A phenylalanine stands out on one strand of the target, a Rieske domain-containing protein, offering an aromatic ring in a site rich in acidic residues. The binder set against it is a nanobody.

Target sequence: MTDWIRVCATSDLLPGEFQVAFDGDTAIAVFNIDGSLYAVEDICTHDGGELAGGPIEGFEVECPRHGAKFDLRTGEALCAPAYVPIAKFPVKIENDQVWTRDDR

Starting nanobody: AVQLQASGGGFVQPGGSLRLSCAASGFIDSIYYMGWFRQAPGKEREFVSAISVRTGRTYYADSVKGRFTISRDNSKNTVYLQMNSLRAEDTATYYCAAWAIDYGGPPRGVSYWGQGTQVTVSS

This is the structural model for those sequences.
């Protein structure tokens, strides 16, 4: 069982923003969508590069390189060129801090 | 393939400073994060810092935040770790790491590791 890692203060992750934290060598992107937090691996499953920082529309994040889209709520790949879901991770708020972990 | 060459380790007294360097060579266009890990004797390797190649955004473990600064030369594939206010607990082998794009399937974590450079902080 991996320990929870601190991402940031809740005040540093406003709606429409994301933060990345590293649990060992796993990059985890935490997105704030309309006050709800979603944690996913910061990897586009099409090309293996970082995912966070691409365009966000609703609950969809778009890979900045080739336009693959993923649903942040489920990890589901929504269009070509990606067909493999991104990993989802648990996320919580505790004592005004955002926490996540690679629970795989 | 990517090769990572780390340097700059040494012996320093508490409160001192060191600057580590890591040069990447080979198929470097695939790298999207570069960073540092460290491993003290009897401990697991731990994340220290990373920088995004695309955005320049930096990330730090809580234990080094405010004391260490990662940077990257815009024209080179070299990252630096400026380590200030060093403490005995910073003693470790420091490893350069690269996260790289892999079209054959998404990599899980670090794709390439350097050989390591020793940092020793002692009176």
């Amino acid at each position: 069982m991996t320990d929870w890692i601190r991402v940031c203060a809740t005040s540093d992750l406003l709606p429409g923003e994301f933060q990345v934290a590293f649990d060992g060598d796993t990059a985890i992107a935490v997105f704030n969508i309309d006050g709800s937090l979603y944690a996913v691996e910061d990897i586009c499953t099409h090309d293996g590069g970082e995912l966070a920082g691409g365009p966000i529309e609703g609950f969809e994040v778009e890979c900045p390189r080739h336009g693959a889209k993923f649903d942040l709520r489920t990890g589901e790949a929504l269009c070509a060129p990606a067909y493999v879901p991104i990993a989802k991770f648990p996320v919580k708020i505790e004592n005004d801090q955002v926490w996540t972990r690679d629970d795989r | 393939a990517v090769q990572l060459q780390a340097s700059g380790g040494g012996f320093v007294q508490p409160g001192g400073s060191l600057r580590l360097s890591c040069a990447a060579s080979g198929f470097i266009d695939s790298i999207y994060y570069m960073g540092w890990f460290r491993q003290a004797p009897g401990k697991e390797r731990e994340f220290v810092s990373a920088i995004s190649v695309r955005t320049g955004r930096t990330y730090y473990a809580d234990s080094v935040k405010g004391r260490f600064t990662i940077s990257r030369d815009n024209s080179k594939n070299t990252v630096y770790l400026q380590m200030n206010s060093l403490r005995a607990e910073d003693t470790a082998t420091y490893y350069c790491a690269a996260w790289a794009i892999d079209y054959g399937g998404p990599p899980r974590g670090v794709s390439y590791w350097g050989q390591g450079t020793q940092v020793t902080v002692s009176s």

All structures and binding outcomes here are computed estimates, not measurements. Numbering runs sequentially along each chain, without an antibody scheme. Each trial makes substitutions in the baseline, the best nanobody so far.

## Trial 1: R54Y + V110I

In CDR2, Arg54 forms a salt bridge with target Glu50 and hydrogen-bonds to the Ala52 backbone, near the like-charged Arg65. In CDR3, Val110 meets target Asp25 through packing and a backbone hydrogen bond. The variant is predicted to bind more weakly. Tyr54 rests on target Arg65, while Ile110 has no stable partner. Lost polar contacts at either position could be responsible.

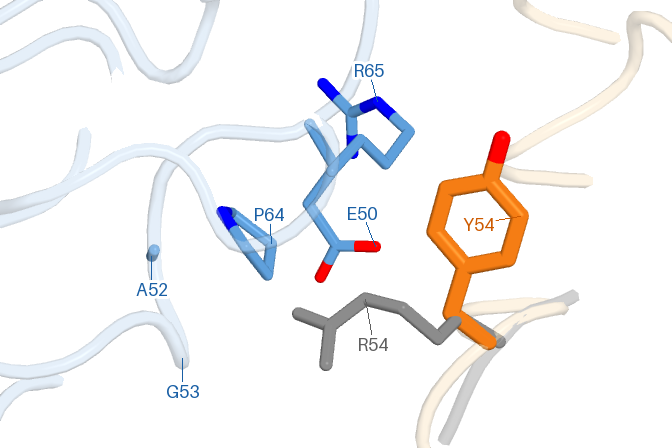
R54Y, with the old side chain gray, the new one orange, and target residues including Glu50 and Arg65 blue. Throughout, dashed lines are the polar contacts of just the one model drawn; the discussion ignores those that don't recur across predictions.

## Trial 2: R57I

Arg57 of CDR2 only grazes target Phe18 and Gln19. With isoleucine there, the nanobody is predicted to bind more weakly. Ile57 finds no lasting contact, and a backbone hydrogen bond between binder Asp102 and target Asp47 disappears. The local contacts do not explain the decline.

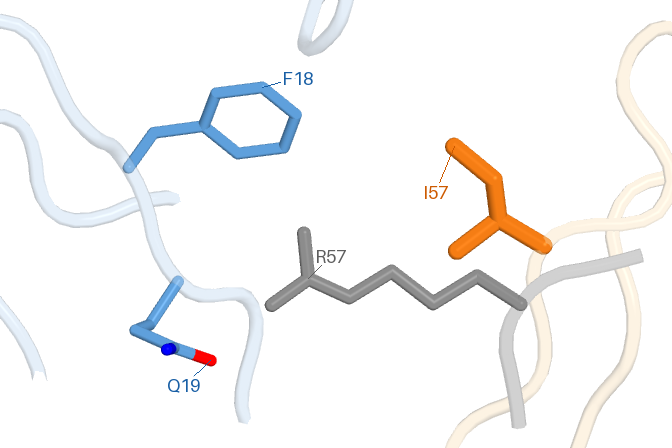
R57I beside target Phe18 and Gln19.

## Trial 3: I101R

Ile101 in CDR3 lies against target Asp47 and Arg65. Predicted binding is essentially unchanged, and the baseline stays. Arg101 stretches along target Asp47, Gly48 and Gly49, but repulsion from Arg65 may cancel any benefit.

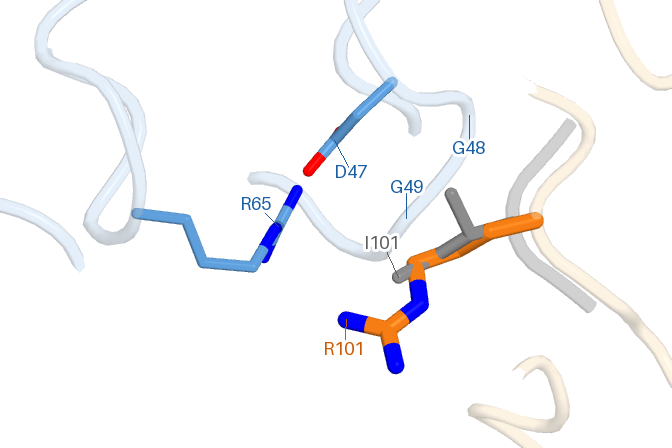
I101R with target Asp47, Gly48, Gly49 and Arg65.

## Trial 4: Y33F + Y59K

Tyr33 of CDR1 touches target Phe22 and Glu50 and hydrogen-bonds to Asp42; Tyr59 of CDR2 covers target Val20 and Phe22. This variant is predicted to bind far more weakly, and no reliable complex emerges. Phenylalanine lacks the bonding hydroxyl, and lysine brings charge to a nonpolar patch, so either could be costly.

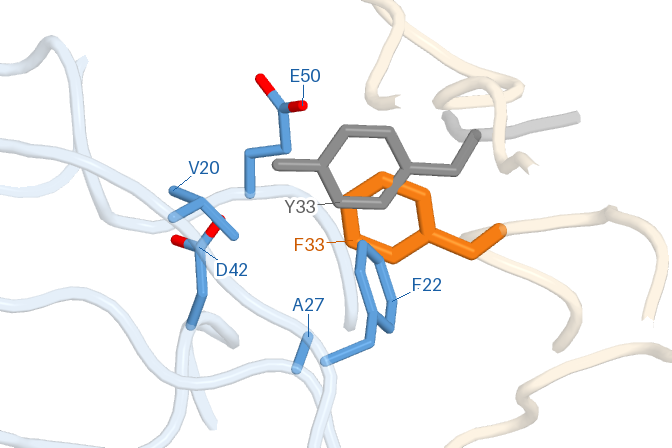
Y33F near target Phe22, Asp42 and Glu50.

## Trial 5: I101V + V110W

Within CDR3, Ile101 contacts target Asp47 and Arg65, and Val110 contacts target Asp25. Much weaker binding is predicted, with no dependable pose. Tryptophan may be too bulky here, though the shortened side chain at 101 could also matter.

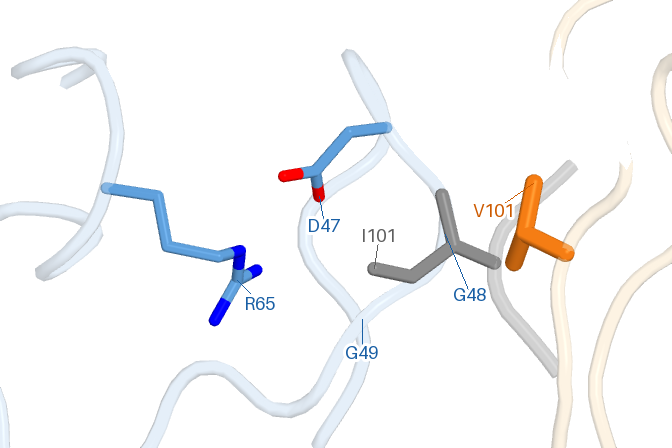
I101V alongside target Asp47 and Arg65.

## Trial 6: W99N + P107R

Trp99 of CDR3 leans on target Phe22 and hydrogen-bonds to the Asp25 backbone. Further along the loop, Pro107 brushes target Glu41 and Ile43. The nanobody is predicted to bind far more weakly and cannot be placed with confidence. Losing either the aromatic surface or proline's restraint on the loop is a plausible cause.

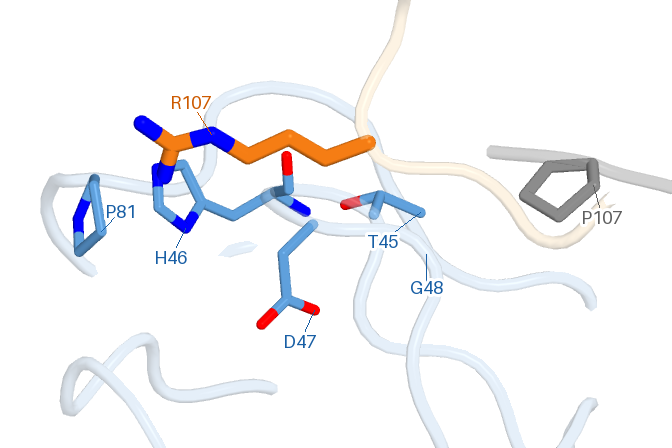
P107R, overlaid on the baseline pose, near target Thr45 to Gly48 and Pro81.

## Trial 7: R54N + I101Y

Binder Arg54 pairs with target Glu50 close to Arg65, while binder Ile101 touches target Asp47 and Arg65. The resulting design is predicted to bind more tightly, and both substitutions enter the baseline.

Tyr101 lies across target Thr45, Asp47 and Gly48 and hydrogen-bonds to the Thr45 backbone, whereas Asn54 only skims target Glu50 and Arg65. Binder Tyr32 also moves its contacts to target Ile43. A ring able to both cover and bond to the loop may help, as may relief of charge repulsion; this trial cannot separate them.

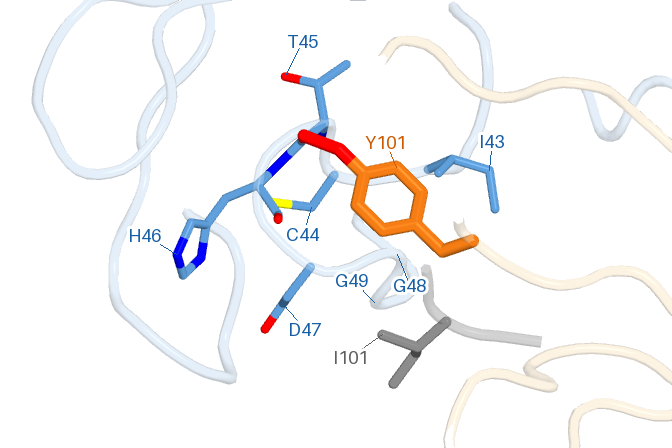
I101Y against the target loop from Ile43 to Gly49.

## Trial 8: S111I

Ser111 in CDR3 has no consistent partner on the target. The isoleucine variant is predicted to bind more tightly and becomes the baseline. Ile111 settles against target Asp25 and the pose shifts: binder Asn54 now hydrogen-bonds to target Glu50, and binder Trp99 bonds to the target backbone at Gly24 instead of Asp25. Added packing and this reseating probably share the gain.

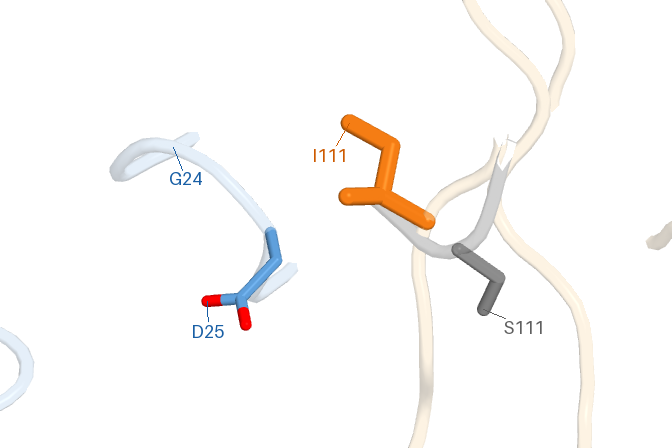
S111I by target Gly24 and Asp25, with the previous binder overlaid on the new pose.

## Trial 9: Y101N + I111P

Binder Tyr101 spans target Ile43, Thr45, Asp47 and Gly48, and binder Ile111 touches target Asp25. Replacing both gives a design predicted to bind far more weakly. In a shifted pose, Asn101 bonds to the target's Asp47 backbone but misses Ile43 and Thr45, while Pro111 still meets target Asp25. Reduced coverage or a CDR3 constrained by proline may account for the loss.

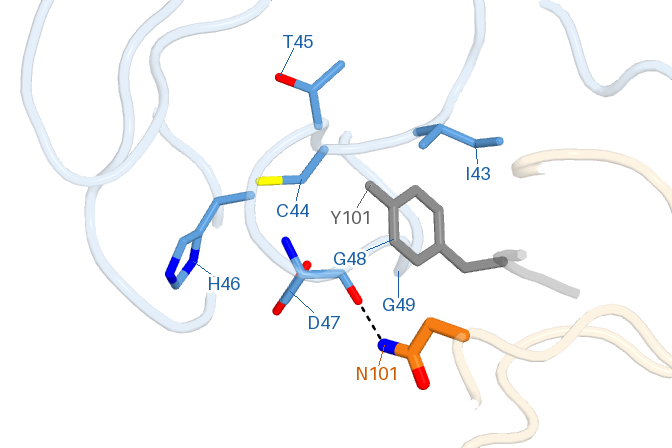
Y101N facing target Ile43 to Gly49.

## Trial 10: Y103H + G109I

In CDR3, Tyr103 rests on target Asp47 and hydrogen-bonds to its backbone, and the Gly109 backbone bonds to target Glu41. Predicted binding falls sharply, leaving no trustworthy pose. Histidine may fail to reproduce the tyrosine contacts, or isoleucine may crowd a place suited to glycine.

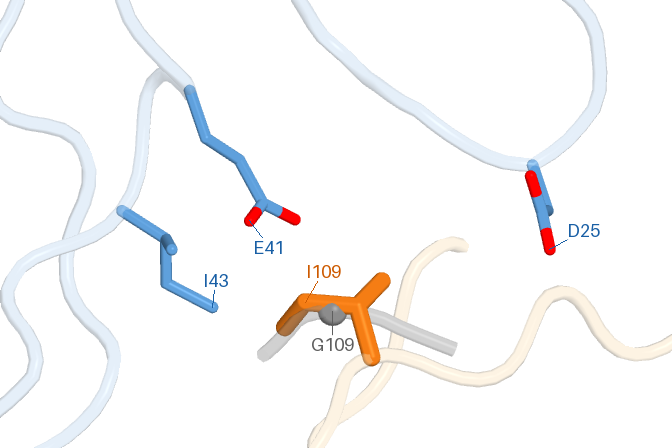
G109I, overlaid on the baseline pose, with target Asp25, Glu41 and Ile43.

## Trial 11: Y101R + I111E

Binder Tyr101 covers the target loop around Thr45, and binder Ile111 adjoins target Asp25. With these substitutions, the nanobody is predicted to bind more weakly. Arg101 bonds to the target's His46 backbone and keeps Asp47 and Gly48, but loses Ile43 and Thr45. Glu111 makes no persistent contact, perhaps repelled by target Asp25. Either loss could matter.

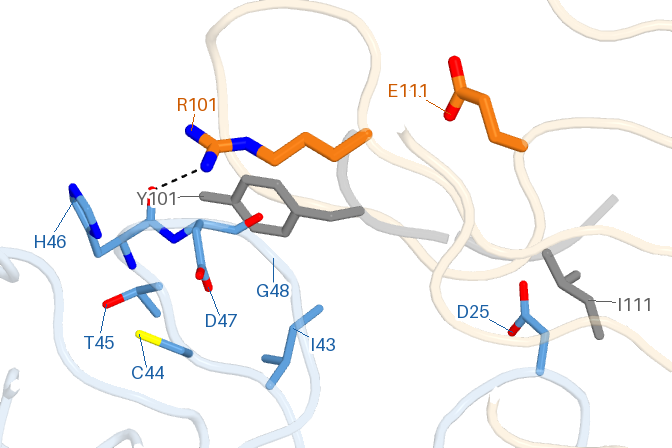
Y101R + I111E with target Asp25 and Ile43 to Gly48.

## Trial 12: Y33I

Binder Tyr33 sits against target Phe22, Ala27 and Glu50 and hydrogen-bonds to Asp42. This substitution alone yields a design predicted to bind far more weakly, without a credible pose. Both replacements tried here remove the hydroxyl, suggesting that its bond matters, although isoleucine also gives up the ring.

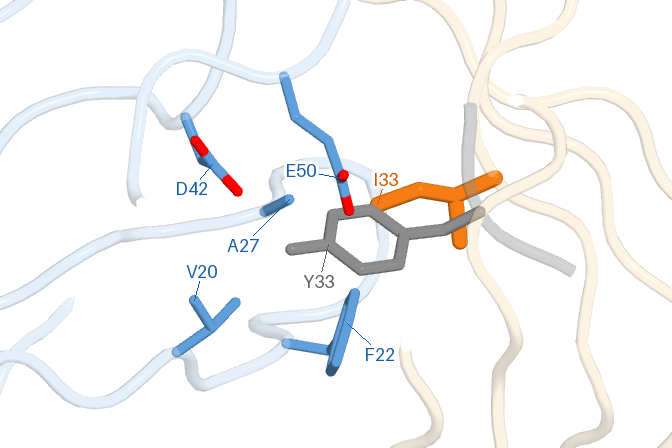
Y33I among target Phe22, Ala27, Asp42 and Glu50.

## Trial 13: N54G + Y101I

Asn54 in CDR2 touches and hydrogen-bonds to target Glu50; Tyr101 in CDR3 bonds to the target's Thr45 backbone. Weaker binding is predicted. Gly54 scarcely reaches target Glu50, and Ile101 retains only target Ile43 and Gly48. Each position loses a hydrogen bond, and either loss may contribute.

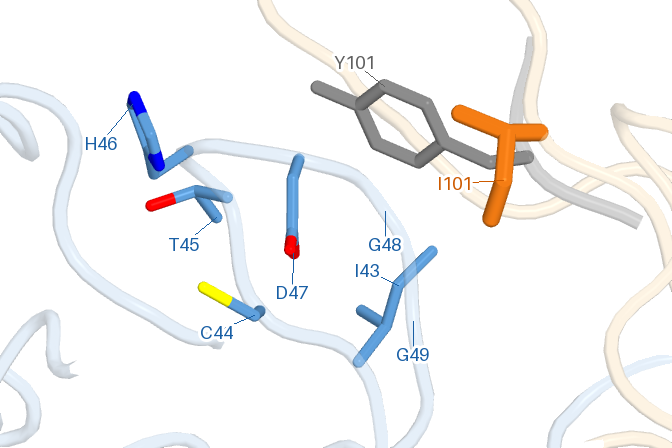
Y101I next to target Ile43 to Gly49.

## Trial 14: Y101I

Binder Tyr101, which contacts target Ile43, Thr45, Asp47 and Gly48, now changes alone. The variant is predicted to bind more weakly. Ile101 touches only target Gly48, and binder Tyr103 loses its bond to the target's Asp47 backbone. This isolates a contribution from tyrosine, probably its broad ring and hydrogen bonding.

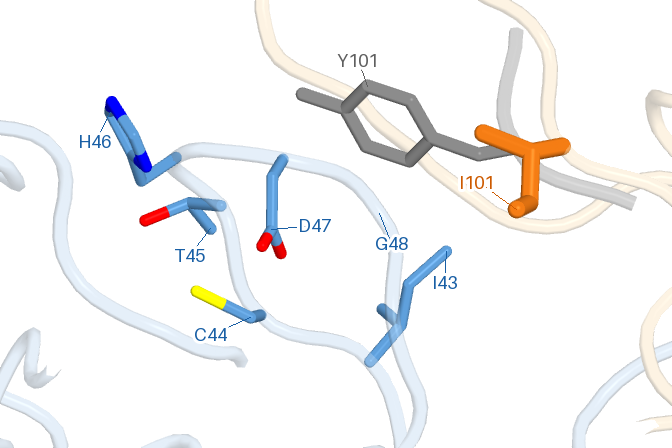
Y101I beside target Ile43 to Gly48.

## Trial 15: Y59L + V110N

Binder Tyr59 lies over target Val20 and Phe22, while binder Val110 now makes only glancing contact with target Asp25. The design is predicted to bind far more weakly, and its placement is uncertain. Leucine may be a poor substitute for a flat ring, but position 59 never changes alone, and Asn110 could be responsible.

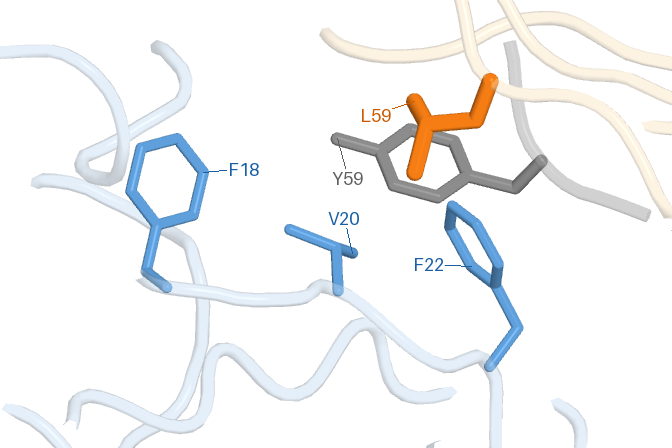
Y59L with target Phe18, Val20 and Phe22.

## Trial 16: W99Y + V110T

Binder Trp99 contacts target Phe22 and Asp25 and bonds to the Gly24 backbone; binder Val110 grazes target Asp25. Together, the substitutions give a nanobody predicted to bind more tightly, and both are kept. Tyr99 preserves the tryptophan's contacts and adds target Thr26, while Thr110 has no regular partner. The smaller ring may fit better, or threonine may suit an exposed position.

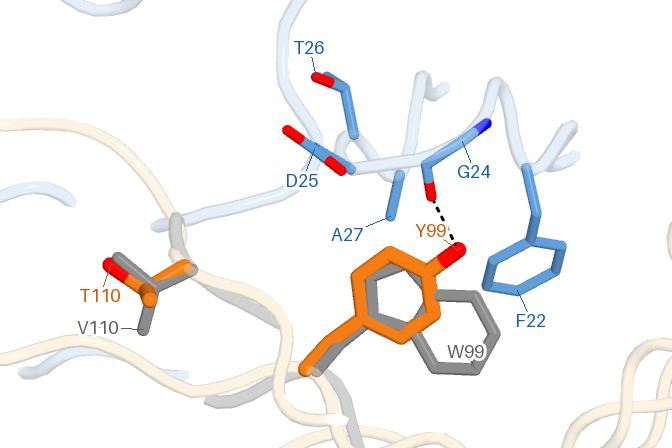
W99Y + V110T near target Phe22, Gly24, Asp25 and Thr26.

## The resulting design

The best design comes from trial 16 and carries R54N + W99Y + I101Y + V110T + S111I. It is predicted to bind far more tightly than the starting nanobody, with moderate confidence in the modelled interface.

Final nanobody: AVQLQASGGGFVQPGGSLRLSCAASGFIDSIYYMGWFRQAPGKEREFVSAISVNTGRTYYADSVKGRFTISRDNSKNTVYLQMNSLRAEDTATYYCAAYAYDYGGPPRGTIYWGQGTQVTVSS

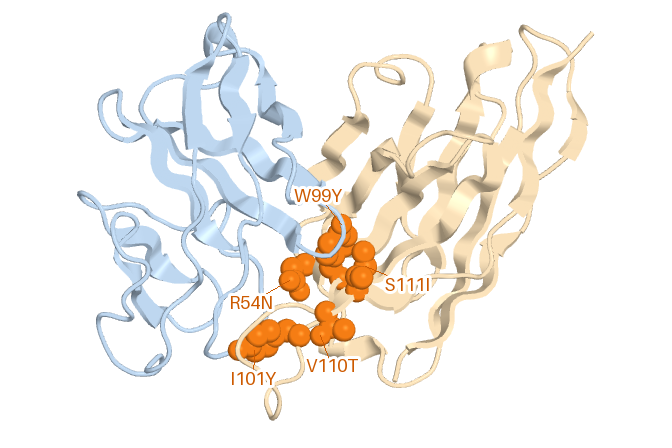
The whole final complex, with the target pale blue, the binder pale orange, and side chains that differ from the start as orange spheres.

## What this target wants

The predictions favor aromatic side chains around target Phe22, supplied by binder Tyr33, Tyr59, Tyr99 and framework Phe47. The evidence is clearest for Tyr33, which also bonds to target Asp42. Along the target loop from Ile43 to Gly48, they favor tyrosine at binder 101, accompanied by Tyr103, to combine packing with bonds to the target backbone. Isoleucine at binder 111 adds packing against target Asp25, and neutral Asn54 suffices to engage target Glu50.

The predictions argue against isoleucine at binder 33, 57 or 101. Paired substitutions suggest, less firmly, avoiding nonaromatic residues at 59 and 99, bulk at 109 and 110, and glutamate or proline at 111. Despite the site's acidity, no trial that adds a basic residue improves predicted binding; close packing and neutral hydrogen-bonding groups appear to serve it better.